The target is a bacterial protein annotated as containing a putative restriction endonuclease domain, and the sequence used here may be just one domain of it. The binding site centres on one of its helices and takes in the neighbouring strands and loops.

Target sequence: MATTAQTVRRKRRYTEEDLKRLPRDGYKYELVNGRIRQVPTGGRHGELGAGLTARLWNHVRRWAKVYDSSTGFRMNSGNIRSPDVSVLRKERLEGGKSPEDFINGAPDLAVEIVSPSERPAEIYAKLGEYFESGAQEVWLIFPERKQVHRYTPSLQVQVLNENEVLTTPLLPDFELPLRELFEEA

The starting design is a 69-residue minibinder with two helices at the interface: QSFEENFKIFIRLLNLLIRGYIEDEEELNENGDDDDDDLEDMLETFMSALKSAIKWYKKLVKKELEAQQ

The two are predicted to dock like this:
Amino acid sequence: MATTAQTVRRKRRYTEEDLKRLPRDGYKYELVNGRIRQVPTGGRHGELGAGLTARLWNHVRRWAKVYDSSTGFRMNSGNIRSPDVSVLRKERLEGGKSPEDFINGAPDLAVEIVSPSERPAEIYAKLGEYFESGAQEVWLIFPERKQVHRYTPSLQVQVLNENEVLTTPLLPDFELPLRELFEEA
Amino acid sequence: QSFEENFKIFIRLLNLLIRGYIEDEEELNENGDDDDDDLEDMLETFMSALKSAIKWYKKLVKKELEAQQ
């Protein structure tokens, strides 16, 4: 009893500065509840992310920034999240320019490409955290199911299958045929 | 947005958090890898997420109060 409780309570709590000091070992990391966690870095995951990043960038680059998974966002909770793809309106950035440091607040769009190893509780925890920190939409992409779950601040979900086209008021005139996204991955 | 709709949004998020916790617990039990560190991590994840959900609900309520003045 005491040994078990003491073992759990001996986990040290890390800070943003600790996250920045991590070696460049080819992995990506987030700061969650004072702990440093690895995020997925596999080839299929990266290919999906790159494809979506390119499509979004080509569409929004005149009014927004698009970021990949190497970008940290400071949540109101103190967590540092690195969504796989993100869109952030330029007016939310000083001078419309990307900072050298982590970005304060959630992006307007946070995209999470869900790996099979990710715990369901973490997936849903990110949802609330992104919206509480200012996100306007969160997309959960499930590659194995070939589905996208699009959430808005109402927490109602639009489930889109492979044969459908994703559109949203957040990205005027943007069309994402999901068959094209999933076939390239 | 009404106070009723704001509360429904909170309930939707709460239901998702509960589902995630239950699914995690079921997965740990099936694997037989149910040590105390994993269970504590699950609880902390849930409690931290709930705190964020409550903060967000408070923001929705505050925004509605301001809209009604």
């Amino acid at each position: 009893m005491a040994t078990t409780a003491q073992t759990v309570r001996r986990k040290r709590r890390y800070t943003e500065e600790d996250l920045k000091r991590l070696p460049r070992d080819g992995y990506k990391y987030e700061l969650v509840n004072g702990r440093i966690r690895q995020v997925p870095t596999g080839g299929r995951h990266g290919e999906l992310g790159a494809g979506l990043t390119a499509r979004l960038w080509n569409h929004v680059r005149r009014w927004a920034k698009v970021y990949d998974s190497s970008t940290g966002f400071r949540m109101n909770s103190g967590n540092i999240r690195s969504p796989d793809v993100s869109v952030l309106r330029k007016e939310r950035l000083e001078g419309g320019k990307s900072p050298e440091d982590f970005i304060n607040g959630a992006p307007d769009l946070a995209v999470e490409i869900v790996s099979p190893s990710e715990r369901p509780a973490e997936i849903y925890a990110k949802l609330g955290e992104y919206f509480e920190s200012g996100a306007q939409e969160v997309w959960l992409i499930f590659p194995e199911r070939k589905q996208v779950h699009r959430y808005t601040p109402s927490l109602q979900v639009q489930v889109l299958n492979e044969n459908e086209v994703l559109t949203t008021p957040l990205l005027p005139d943007f069309e994402l045929p999901l068959r094209e996204l999933f076939e390239e991955a | 947005q009404s106070f009723e709709e704001n509360f429904k949004i909170f309930i939707r998020l709460l239901n998702l958090l509960i589902r995630g916790y239950i699914e995690d617990e079921e997965e740990l039990n099936e694997n037989g890898d149910d040590d105390d560190d994993d269970l504590e991590d699950m609880l902390e994840t849930f409690m931290s997420a709930l705190k964020s959900a409550i903060k967000w609900y408070k923001k929705l309520v505050k925004k509605e109060l301001e809209a009604q003045q």

Every structure here is a prediction, and every verdict on binding is computed from those structures rather than measured.

The target's helix presents P120, A121, Y124, A125, G128, F131 and E132, with Y151 and the stretch from P153 to Q156 alongside. From the binder's first helix, I9, R12 and L13 gather around target L155, L16 and L17 rest on target Y124, and E23 and D24 meet the start of the target's helix. From the second, D41 and E44 form salt bridges with target R35, while K55, W56 and K59 converge on target E132. All mutations below are in the binder.

The first mutant, M42W, gives a large predicted loss. Binder M42, in the second helix, only grazes target R119, and the tryptophan does no more, while nearby binder T45 loses its packing against target A121. The bulky ring may disturb how this part of the helix sits, but the contacts change too little to explain so large a drop. The methionine stays.

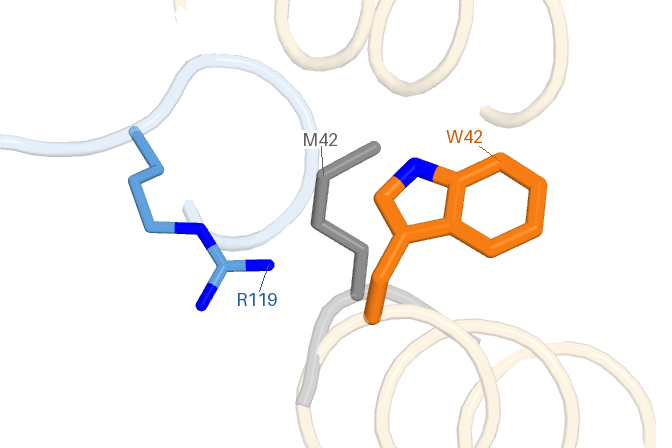
M42W beside target R119, with the old side chain in gray, the new one in orange and the target's residues in blue. Here and below, any dashes link polar atoms that lie close in one sampled model; only those that persist from model to model count as bonds in the text.

With L16F/E40M, predicted binding falls sharply, and the binder can no longer be placed reliably on the target. Before the change, binder L16 lies against target Y124 and Y151, whereas binder E40, in the second helix, has no consistent partner. A rigid phenyl ring may be too large for the space by the two tyrosines. That makes L16F the likelier cause, although this pair cannot separate it from the loss of a charge at position 40. Neither mutation is kept.

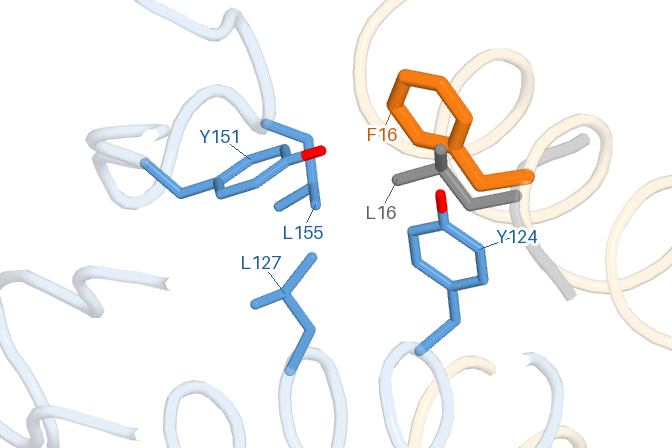
L16F, laid onto the earlier design's pose, with target Y124, L127, Y151 and L155.

D37E leaves predicted binding about where it was. Binder D37, in the second helix, only brushes target K11. Glutamate carries the same charge one carbon further out, yet comes no closer to a firm pairing with the lysine, and the starting design remains the best design so far.

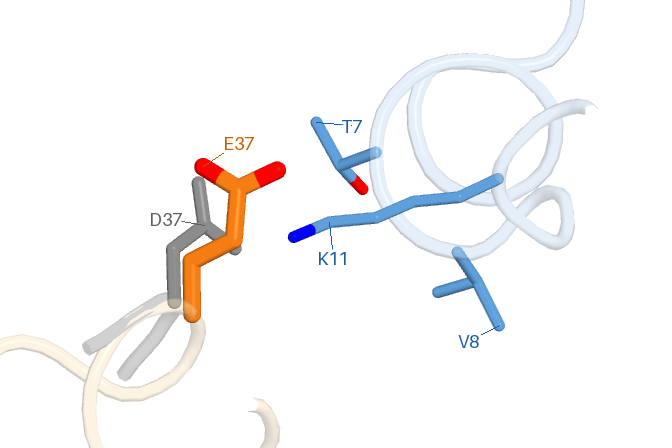
D37E near target T7, V8 and K11.

G20A brings a predicted gain. Binder position 20, in the first helix, faces target P120, A121 and Y124, which glycine hardly reaches. The methyl group of alanine packs against all of them, and on the other helix binder S52 now meets target E129. The likely explanation is that the methyl fills a small nonpolar gap, and alanine also favors a helix more than glycine does. This mutant becomes the best design so far.

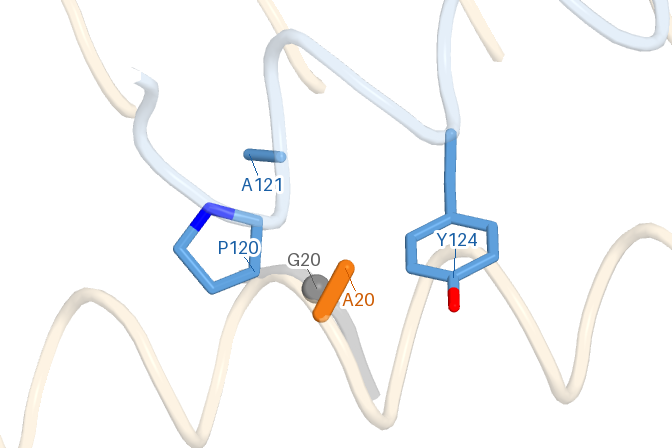
G20A with target P120, A121 and Y124.

Adding I9T/E25V produces a further predicted gain. Binder I9 packs against target S154 and L155. Threonine, also branched at its first side-chain carbon, keeps that packing and adds a hydrogen bond to the backbone of S154, although binder L13 loses its contact with target G128. Position 25, further along the first helix, has no lasting contact with the target as either glutamate or valine. The new hydrogen bond is a plausible source of the gain, but neither mutation is tested alone. Both are carried forward, joining G20A in the best design so far.

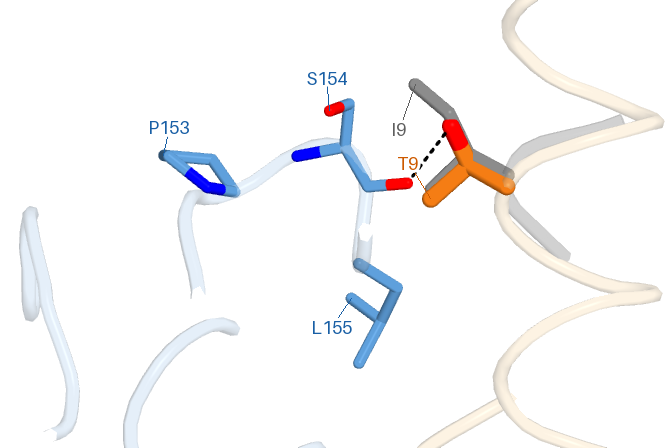
I9T with target P153, S154 and L155.

For L16I/A49G, the prediction is essentially unchanged. Isoleucine at binder position 16 holds on to target Y124 and trades Y151 for L127. In the second helix, removing the methyl of A49 leaves only a faint contact with target A125, while binder S52 picks up target G128. Position 16 thus appears to accept another aliphatic side chain of the same size, though the two mutations could be offsetting each other. The pair is not adopted.

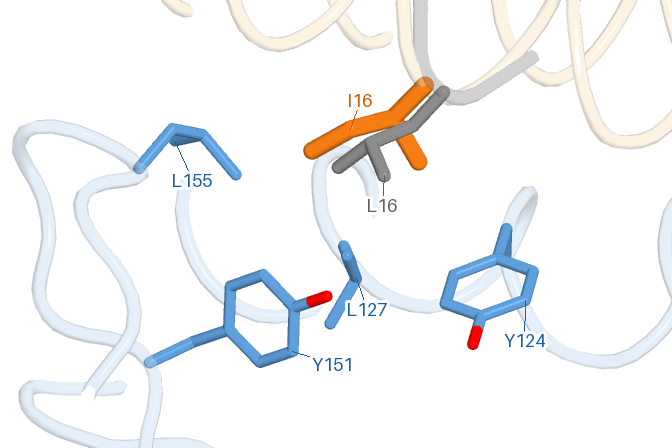
L16I among target Y124, L127, Y151 and L155.

K55R makes no appreciable difference to predicted binding. Binder K55 lies against target E132, and arginine keeps that contact while adding a salt bridge. Binder K59 already pairs with this glutamate, so a second positive partner may have little to offer, especially where water competes for the charges. Lysine is retained.

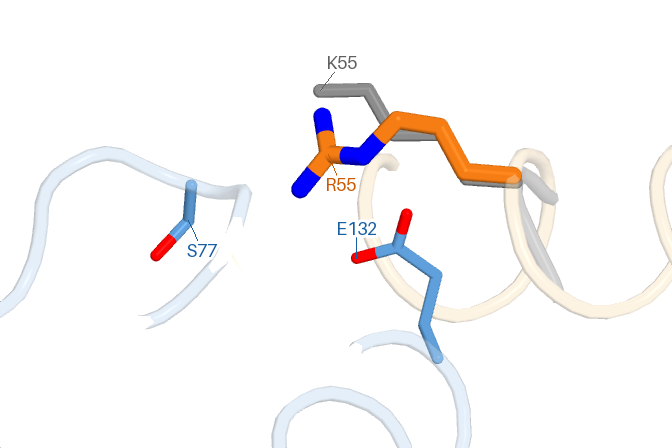
K55R with target S77 and E132.

The double mutant L28F/E40D is also level with the best design so far in predicted binding. Binder position 28, in the first helix, makes no regular contact with the target as leucine or as phenylalanine. Binder E40 by now rests against target R9, and the shorter aspartate gives up that contact, which suggests that it contributes little. Both mutations are set aside.

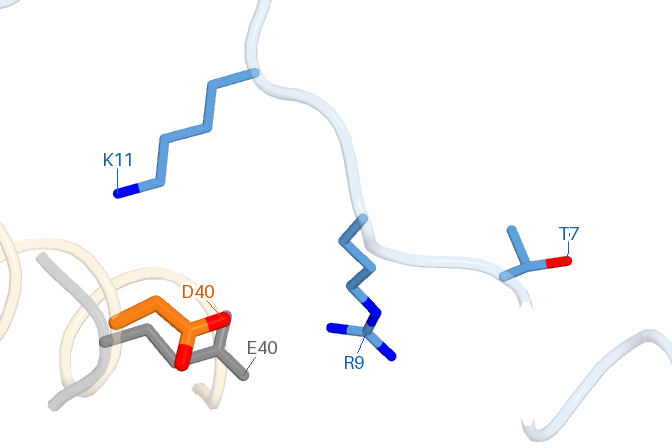
E40D near target T7, R9 and K11.

W56Y yields neither a predicted gain nor a loss. Binder W56 packs against target F131, E132 and P153 and donates a hydrogen bond to the backbone of P153. Tyrosine loses the packing on P153 but preserves the rest, including the hydrogen bond, and binder L13 regains target G128. Either residue offers an aromatic face with a donor at its edge, which may be what this position needs. The tryptophan stays.

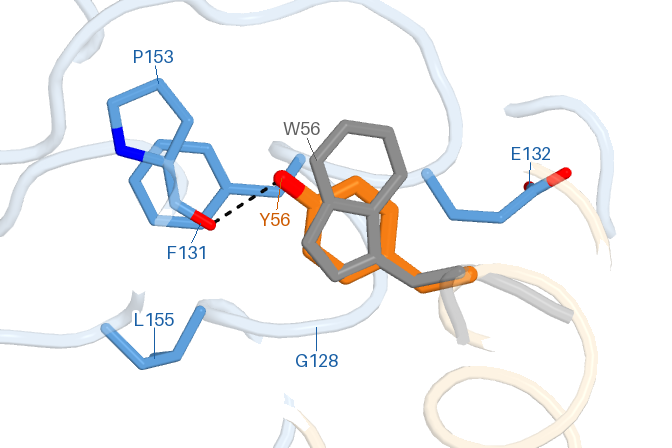
W56Y with target G128, F131, E132, P153 and L155.

On the current background, D37E again has no clear predicted effect. Here the aspartate skims target R9 and the glutamate finds no stable partner, while binder D24 loses its packing on target A121. The basic residues near the target's N terminus seem to offer position 37 only a loose association, and the mutation is not kept.

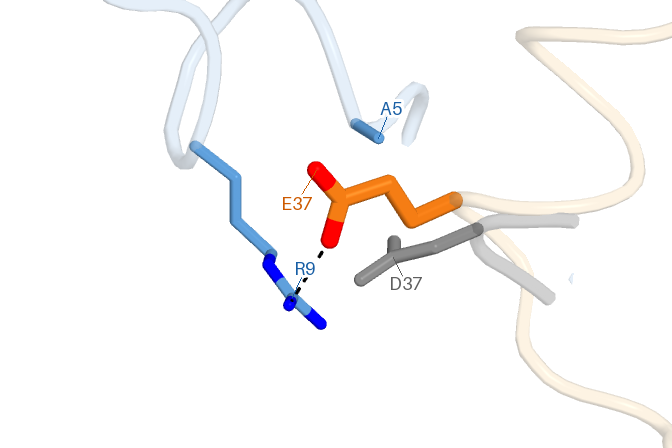
D37E near target A5 and R9.

L13V/A20M causes a large predicted loss, leaving no dependable model of the complex. Both positions are on the first helix, where L13 packs against target L155 and A20 sits against target P120, A121 and Y124. A gap that suits a methyl group may well be too tight for methionine. Valine, shorter than leucine and less suited to a helix, could also weaken the contact with L155. Either or both may be responsible, and the pair is dropped.

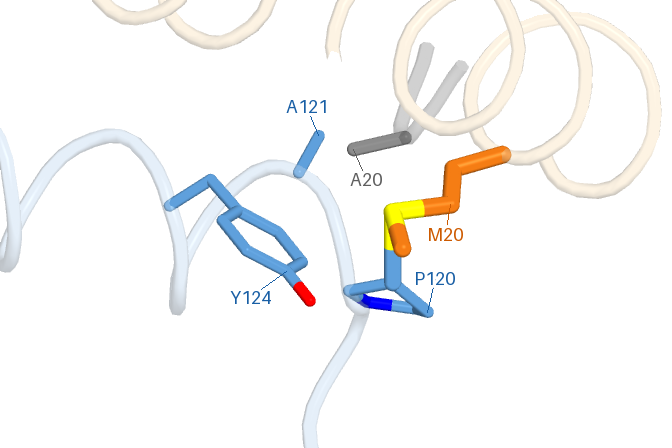
A20M with target P120, A121 and Y124.

Predicted binding holds steady with Q1M/K55R. At the binder's N terminus, methionine packs against target S154, which glutamine only grazed, and R55 once more forms a salt bridge with target E132. The added contacts bring no net benefit, perhaps because a chain end is mobile and the glutamate already has a partner. The best design so far is unchanged.

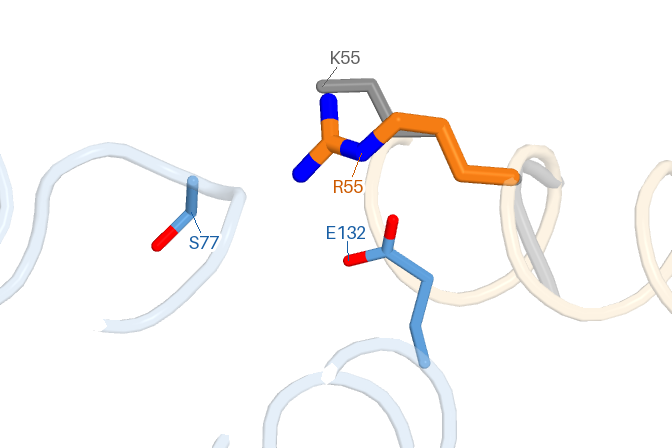
K55R, as part of Q1M/K55R, with target S77 and E132.

A large predicted loss follows K59H. Binder K59 packs against target E132, forms a salt bridge with its side chain and donates a hydrogen bond to its backbone. Histidine, shorter and mostly uncharged at neutral pH, sustains none of this. The effect spreads along the second helix: W56 loses both its packing and its hydrogen bond with target P153, and S52 leaves target E129, although L13 on the first helix regains target G128. The lysine appears to anchor this end of the interface, and it stays.

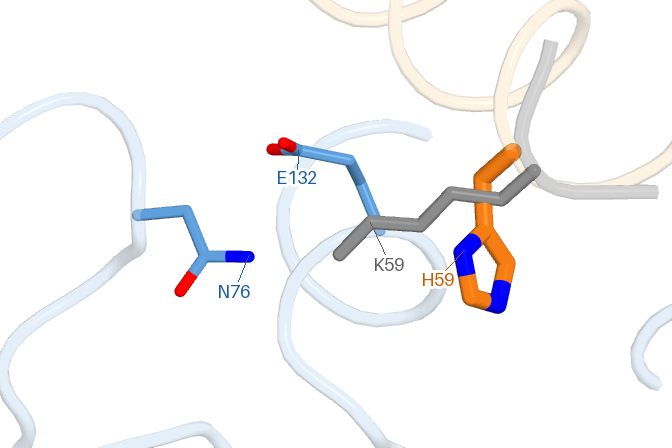
K59H with target N76 and E132.

R12P also ends in a heavy predicted loss, with no trustworthy placement of the binder. Binder R12 donates a hydrogen bond to the backbone of target S154 and lies along L155 and Q156. Proline cannot reproduce that reach, and it lacks the backbone NH needed in the middle of a helix. Distortion of the first helix could therefore matter as much as the missing arginine contacts. The mutation is discarded.

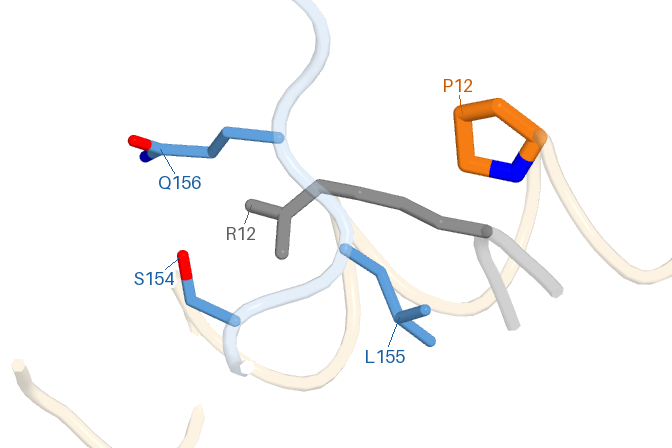
R12P with target S154, L155 and Q156.

On its own, L28F leaves the prediction about the same. Neither side chain engages the target, so the larger hydrophobic surface has nothing there to bury against. Leucine is retained.

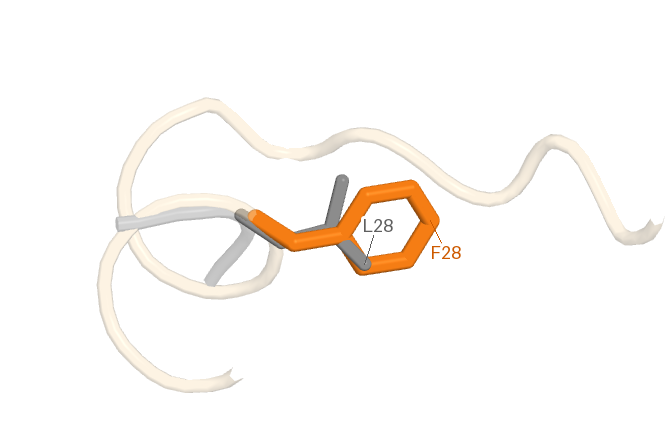
L28F, with no target residue close enough to be drawn.

The best design overall is I9T/G20A/E25V, a predicted gain over the start with a confidently modelled interface.

Final sequence: QSFEENFKTFIRLLNLLIRAYIEDVEELNENGDDDDDDLEDMLETFMSALKSAIKWYKKLVKKELEAQQ

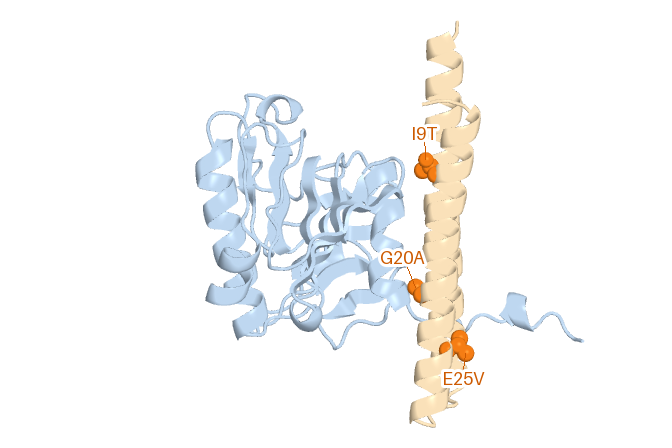
The whole final complex, with the target in pale blue, the binder in pale orange and the side chains that differ from the start as orange spheres.

Against this target, the predictions favor a first helix that fits closely along the surface from P120 to L155. The clearest improvement is alanine at binder position 20, facing target P120, A121 and Y124. Position 16 suits leucine, or apparently isoleucine, against target Y124, and L13 is best left on target L155. The backbone of target S154 takes hydrogen bonds from binder R12 and T9, with the caveat that the threonine's predicted benefit is seen only together with E25V.

On the second helix, the predictions favor lysine at position 59 to hold target E132, and tryptophan or tyrosine at 56 to cover target F131 and bond to the backbone of P153. Binder D41 and E44 pair with target R35 in both the starting and final designs, but their importance is untested. The changes tried at positions 1, 28, 37 and 55 offer no predicted gain, even where they add a contact. The ones to avoid are proline at 12, tryptophan at 42, histidine at 59, and the pairs L16F/E40M and L13V/A20M, each of which puts a larger side chain against target Y124.